# Reshaping a nanobody against fowl adenovirus ORF26

A lysine stands out from a strand of ORF26, a protein of Fowl aviadenovirus A, placing a positive charge in a site it shares with threonines, tyrosines and acidic residues. That site is our target, and the binder is a nanobody. All structures and binding outcomes here are computed predictions, not assay measurements.

Target sequence: MLPPIGCDRLPEFDVVCPRDWIGFQSKCYYFSESESNWSEAEKFCRQQEAELAVPRSEEEKEFLLRQCGTGTNWLGVTRKSKDGADWVDASYDDYVPWYEIRGGGDCVYLNGDRVTSAYCDTQKLFVCSCQDSYSYWLENK

Starting nanobody: QVQLQESGGGLVQPGGSLRLSCAASGSITNFWKVGWYRQPPGKQREWVATIKNDGSLTYADSVKGRFAISRDNAKNTVYLQMNDLKPEDTAVYYCNAEDPDGESWGQGTQVTVSS

Predicted complex (target, then binder):
């Protein structure tokens, strides 16, 4: 069944990302200008109906690394158990990185050209992500 | 592997001053940033101040105007000048440095502010 085509029957996506968020591959990203610990960063992202960014592809990881430059930015990846080798994503589902995560900390961050872990109470910038509004609409129509 | 060592802690009366030092085993120009953190008795560690490689400085609200962070690249040392000290500033003070290889922590230096 095909709906009639008209301007008022098409979705209007004047803006697919919130103001001051950067679009990439159907997601919107917020790169913070202030530092916080991991828990406060997670809370901030959730208050924006987003989550700390979790790399799902090499392209996304490279995009994030380029955008962050020499800054250090929290990601939505944490160690599953103390002193363990396993990780979870922002929804606390198992996350298996295809890349090396350095360090012995529980909270993961972007660190120059690599991904590193640190104590969760240190101050870092952070990246939130969410689905852009057009992609959200497509998946829920 | 860079090692950090804090010094300069001690017992001081309220209103007094101390200067903490964080000496690095290597060049501090390689760090993105160096920060001071403190752990008050029976509480979680909290951030105090940061100096970044571009020279920018940030402070926790509780110490702003009383503490000053600085660095001396020739001596590979970061300082925390603490003025107008209060009993609530009593803590173990740690320095933290971040570079491309991750983070390094010192062992801590005790600051006690007591009348």
């Amino acid at each position: 069944m095909l709906p009639p085509i008209g301007c008022d029957r098409l979705p209007e996506f004047d803006v697919v990302c919130p103001r001051d968020w950067i679009g990439f591959q159907s997601k919107c990203y917020y790169f913070s200008e202030s530092e916080s610990n991991w828990s406060e960063a997670e809370k901030f992202c959730r208050q924006q109906e987003a989550e700390l960014a979790v790399p799902r592809s090499e392209e996304e990881k490279e995009f994030l690394l380029r955008q962050c430059g020499t800054g250090t930015n929290w990601l939505g990846v944490t160690r599953k158990s103390k002193d363990g080798a396993d990780w979870v994503d922002a929804s606390y589902d198992d996350y298996v990185p295809w890349y090396e995560i350095r360090g012995g900390g529980d909270c993961v961050y972007l660190n120059g050209d690599r991904v590193t872990s640190a104590y969760c109470d240190t101050q870092k910038l952070f990246v939130c992500s969410c689905q852009d509004s057009y992609s959200y609409w497509l998946e829920n129509k | 592997q860079v090692q950090l060592q804090e010094s300069g802690g001690g017992l001081v009366q309220p209103g007094g001053s101390l200067r903490l030092s964080c000496a690095a085993s290597g060049s501090i120009t390689n760090f993105w940033k160096v920060g001071w953190y403190r752990q008050p008795p029976g509480k979680q560690r909290e951030w105090v101040a940061t100096i970044k490689n571009d020279g920018s400085l940030t402070y926790a609200d509780s110490v702003k105007g009383r503490f000053a962070i600085s660095r001396d690249n020739a001596k590979n040392t970061v300082y925390l000048q603490m003025n107008d000290l209060k009993p609530e500033d009593t803590a173990v003070y740690y320095c933290n440095a971040e570079d491309p290889d991750g983070e390094s922590w010192g062992q801590g230096t005790q600051v006690t502010v007591s009348s």

Each trial makes one script-chosen replacement in the parent sequence, the best binder so far. Numbering runs sequentially along each chain rather than following an antibody scheme.

## 1. G102T

G102, in the binder's CDR3 loop, only grazes target Y109, N111 and T116. Compared with the parent sequence, G102T produces equivalent predicted binding and is not kept. The threonine finds no lasting contact, so its extra atoms seem to add nothing.

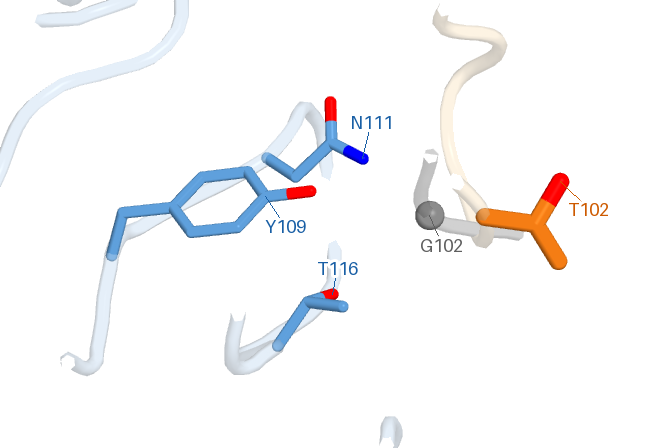
G102T, with the old residue in gray, the new one in orange, and target Y109, N111 and T116 in blue. Only one of the repeated predictions is pictured each time, with dashes for its possible hydrogen bonds; only those that persist from model to model count as bonds in the text.

## 2. K52F

Binder K52, in CDR2, forms a salt bridge with target E35. With K52F, predicted binding is up, and this becomes the parent sequence. The phenylalanine rests against E35. Binder K33 already pairs with that glutamate, so a ring covering it may be worth more than another positive charge.

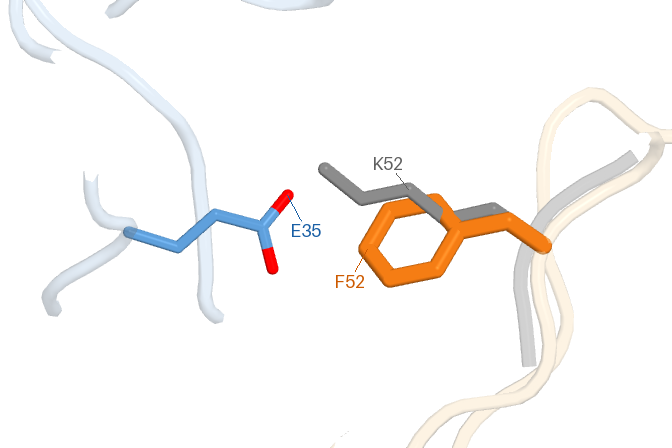
K52F beside target E35.

## 3. W32Y

In the binder's CDR1, W32 lies against target T70 and hydrogen-bonds to N111. Under W32Y, modelled binding is essentially unaffected, and tryptophan stays. The tyrosine settles against target G71 and T72, apparently an even trade.

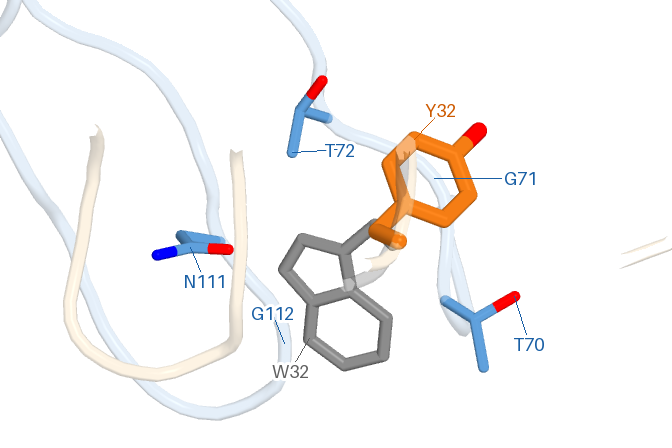
W32Y with target T70, G71, T72, N111 and G112.

## 4. D101F

Binder D101, in CDR3, makes a salt bridge with target R114. Carrying D101F, the modelled complex appears less stable, so aspartate remains. The ring lies against R114 but cannot balance its charge, a likely cost. Binder E103 also loses its hydrogen bond to the backbone of target Y119.

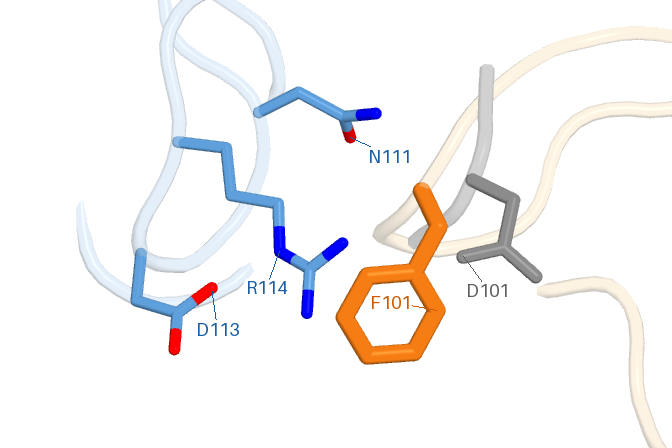
D101F with target N111, D113 and R114.

## 5. K33E

Binder K33, in CDR1, pairs with target E35 and hydrogen-bonds to the backbone of Q123. Checked computationally, K33E looks like a major downgrade and is dropped. The variant has no reliable placement on the target. Plausibly, glutamate repels E35 and cannot donate the backbone hydrogen bond.

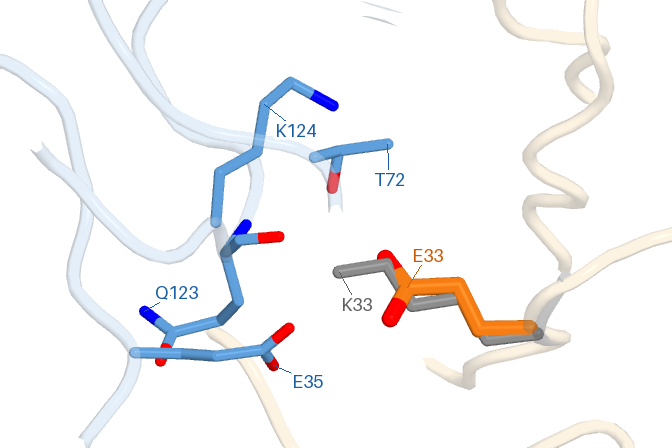
K33E laid onto the parent's pose, with target E35, T72, Q123 and K124.

## 6. E103T

In CDR3, binder E103 rests on target A118 and hydrogen-bonds to the Y119 backbone. E103T produces much looser predicted binding than the parent sequence, which stands. Threonine merely brushes target Y109, A118 and K124, and is probably too short to take over glutamate's contacts.

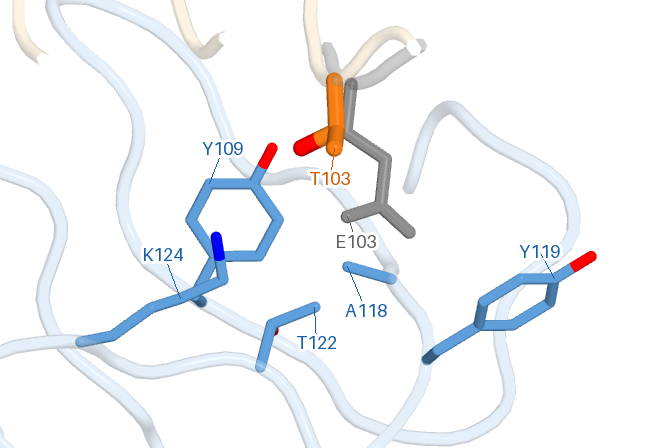
E103T with target Y109, A118, Y119, T122 and K124.

## 7. D101L

This replacement puts leucine in place of binder D101, the charge partner of target R114. Predicted binding is down, and D101L is discarded. Leucine only skims target N111 and R114. Binder E103 gains a salt bridge with target K124, seemingly too little to compensate.

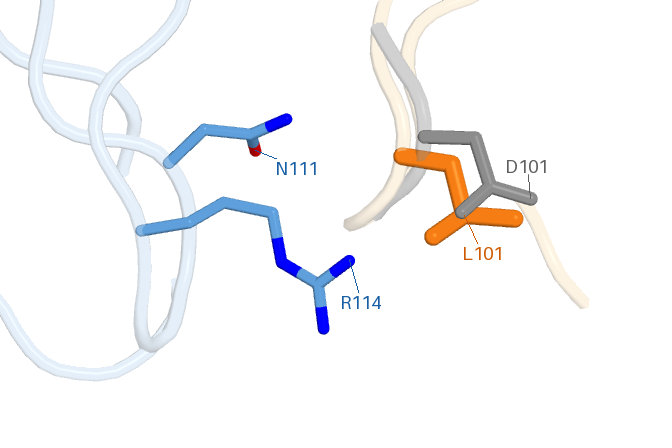
D101L with target N111 and R114.

## 8. G102T

Binder G102, in glancing contact with target Y109, N111 and T116, again becomes threonine, now alongside F52. Under G102T, predicted binding is worse, so glycine stays. Threonine still has no steady partner, and binder E98 loses its hydrogen bond to target T72. A branched residue may disturb the loop, though the contacts do not explain why the cost appears only with this parent.

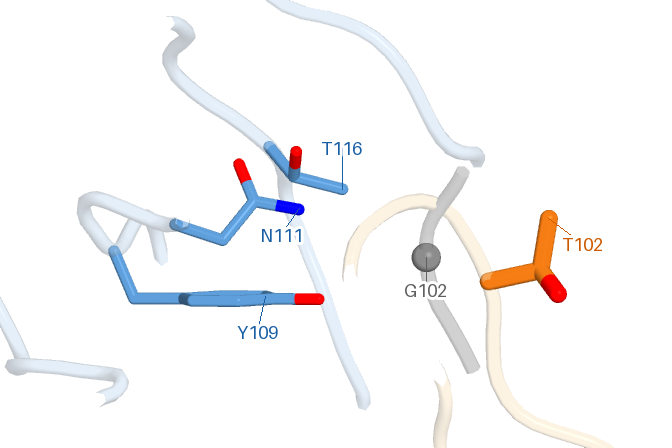
G102T with target Y109, N111 and T116.

## 9. E98K

Binder E98, in CDR3, hydrogen-bonds to target T72 and forms a salt bridge with K124, the site's lysine. Carrying E98K, the modelled complex appears far less stable, and the replacement is dropped. No dependable binding arrangement emerges, probably because attraction to K124 turns into repulsion.

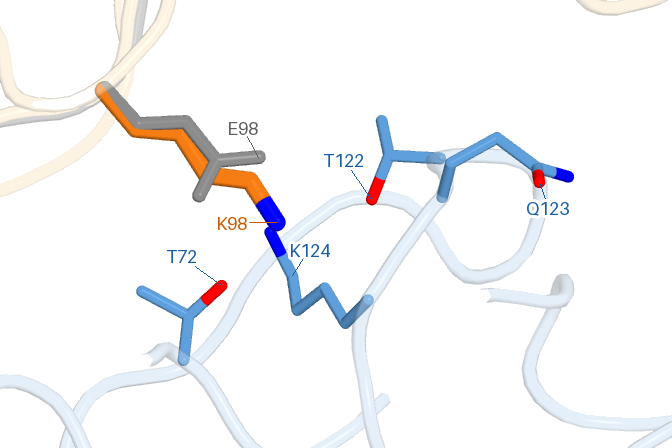
E98K laid onto the parent's pose, with target T72, T122, Q123 and K124.

## 10. K33Q

Neutral glutamine replaces binder K33, which links to target E35 and the Q123 backbone. In silico, K33Q looks like a large downgrade, so lysine remains. Glutamine keeps the backbone bond and adds another to target T72, but the E35 salt bridge is gone.

Other contacts shift too: binder R45 loses its salt bridge with target D121, binder W105 leaves target T122, and binder D101 gains a salt bridge with target R102. Hydrogen bonding alone seems insufficient at position 33.

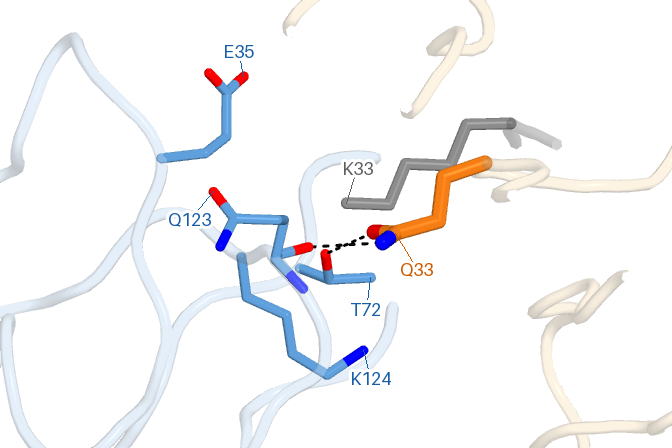
K33Q with target E35, T72, Q123 and K124.

## 11. E103Y

Tyrosine takes the place of binder E103, which contacts target A118 and the Y119 backbone. Compared with the parent sequence, E103Y produces far looser predicted binding and is set aside. The ring lies on target A118 and T122 without the backbone bond, suggesting that packing cannot substitute for glutamate's acidic tip.

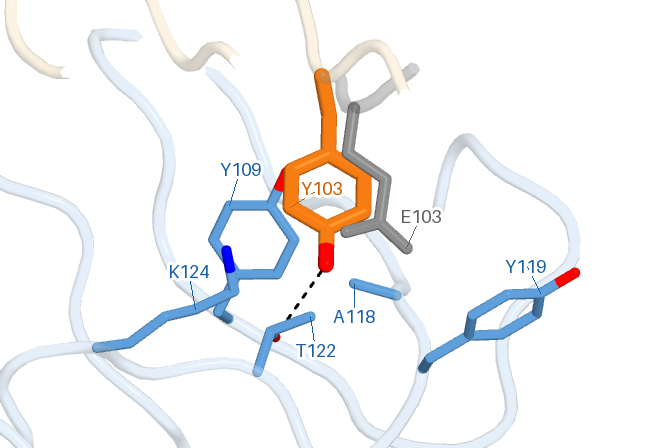
E103Y with target Y109, A118, Y119, T122 and K124.

## 12. D101I

Binder D101, paired with target R114, now becomes isoleucine. Computed binding is down, and the parent sequence stands. Isoleucine hardly reaches target N111 and R114, while binder E103 loses hold of target A118 and Y119. With phenylalanine and leucine also worse, the missing salt bridge is the likely common cause.

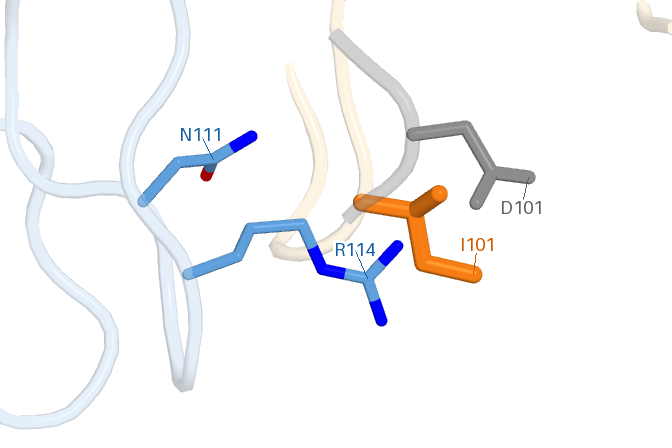
D101I with target N111 and R114.

## 13. F52Y

This replacement adds a hydroxyl to binder F52, the ring against target E35. Under F52Y, predicted binding is about the same, so phenylalanine stays. Tyrosine keeps the packing and hydrogen-bonds to E35, a gain perhaps offset by stripping water from both groups.

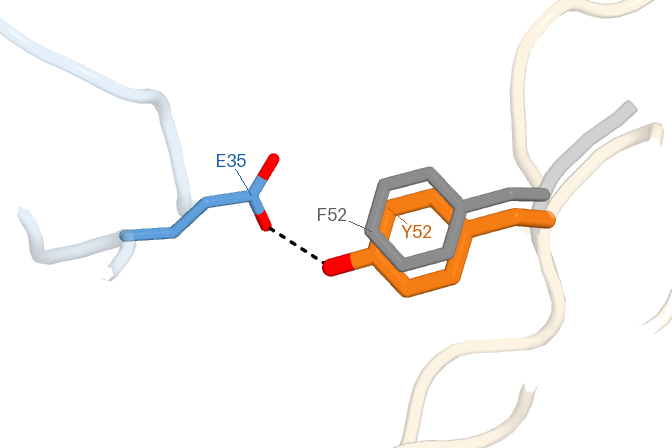
F52Y beside target E35.

## 14. E98D

Binder E98, which engages target T72 and K124, is shortened by one carbon. Carrying E98D, the modelled complex appears more stable, and the variant becomes the parent sequence. Aspartate keeps the K124 salt bridge and rests against T72 without the hydrogen bond. Binder E103 now also pairs with K124, and binder W32 reaches target G112. The shorter acid may let its neighbours fit more closely.

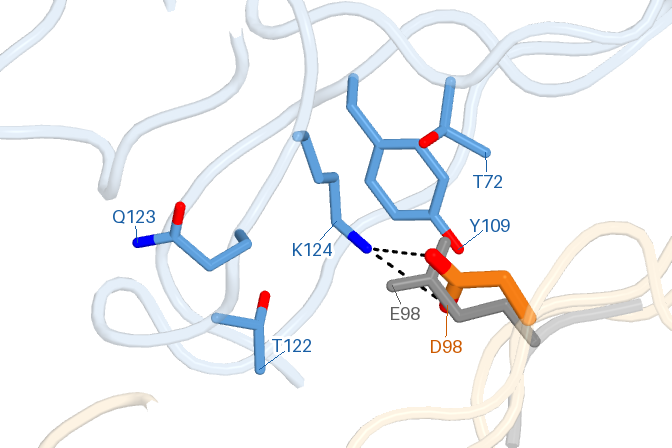
E98D with target T72, Y109, T122, Q123 and K124.

## 15. N96V

At the base of CDR3, binder N96 lightly brushes target T122. Checked computationally, N96V looks like an upgrade and joins the parent sequence. Valine makes no persistent target contact, so the effect is probably indirect, perhaps through its preference for strand conformations.

Binder K33 gains a hydrogen bond to target T72 as binder D98 loses its packing there. Binder E103 trades its bond to target Y119 for packing and hydrogen bonding with T122.

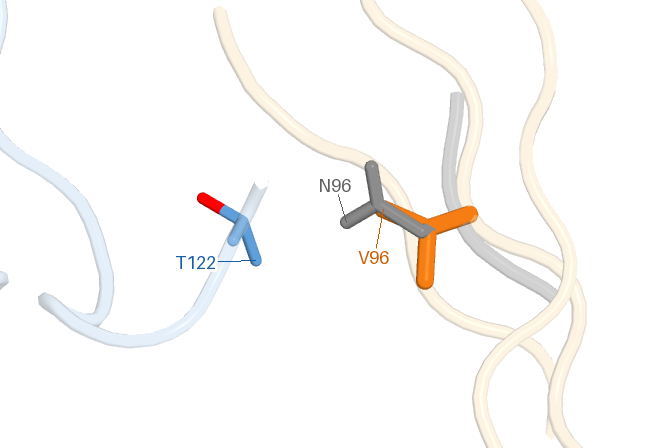
N96V near target T122.

## 16. K33R

Binder K33 now pairs with target E35, hydrogen-bonds to T72 and the Q123 backbone, and sits near the like charge of K124. K33R produces much looser predicted binding than the parent sequence and is dropped. Arginine retains the salt bridge and hydrogen bonds, so those contacts do not explain the loss. Its broader tip may simply fit poorly.

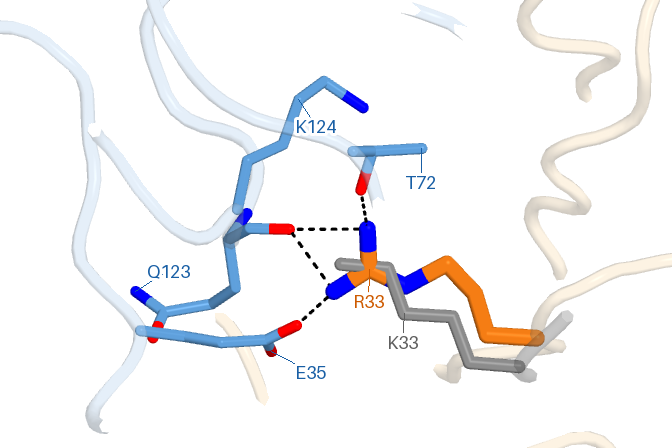
K33R with target E35, T72, Q123 and K124.

## 17. T50G

Binder T50, in CDR2, has only faint contact with target E35. With T50G, predicted binding is sharply down, and threonine stays. Glycine makes no steady contact, while binder K33 loses its bond to target T72 and moves away from K124. Threonine may brace the structure that positions K33.

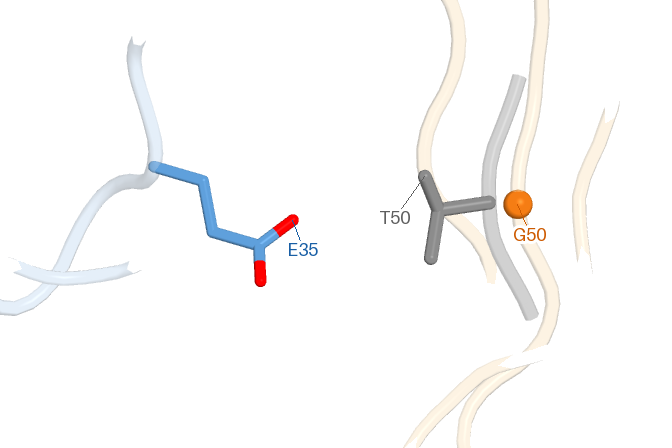
T50G near target E35.

## What this target wants

The best design carries K52F, N96V and E98D, and is predicted to bind far better than the start, with a confidently modelled interface.

Final nanobody: QVQLQESGGGLVQPGGSLRLSCAASGSITNFWKVGWYRQPPGKQREWVATIFNDGSLTYADSVKGRFAISRDNAKNTVYLQMNDLKPEDTAVYYCVADDPDGESWGQGTQVTVSS

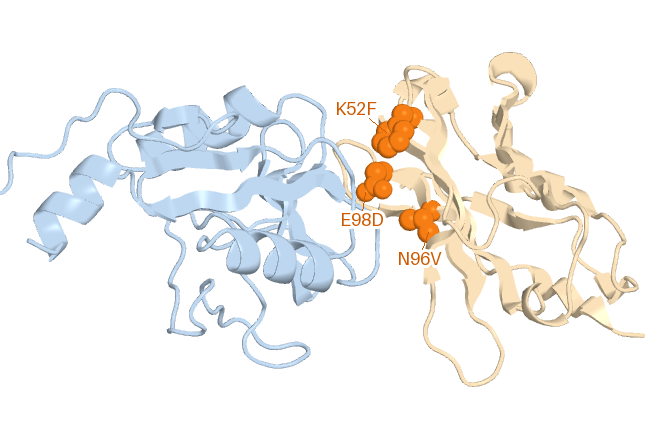
The final complex, with the target pale blue, the binder pale orange, and the side chains from K52F, N96V and E98D as orange spheres.

The predictions favor matched charges of the proper size. The binder does best with lysine at 33 facing target E35, aspartate at 98 facing target K124, and aspartate at 101 facing target R114. Glutamate at 103 reaches target A118, T122 and K124.

Aromatic rings suit binder positions 32 and 52, where tyrosine does about as well as the rings retained. Valine at 96 and threonine at 50 appear to support the interface indirectly. The binder's framework residues Y37, R45, W47 and W105 engage the target loop from Y119 to Q123, though no trial replaces them.

The predictions argue against reversing the charge at binder positions 33 or 98, and against even glutamine or arginine at 33. They also disfavor hydrophobic residues at 101, threonine or tyrosine at 103, and glycine at 50, while threonine at 102 is neutral at best.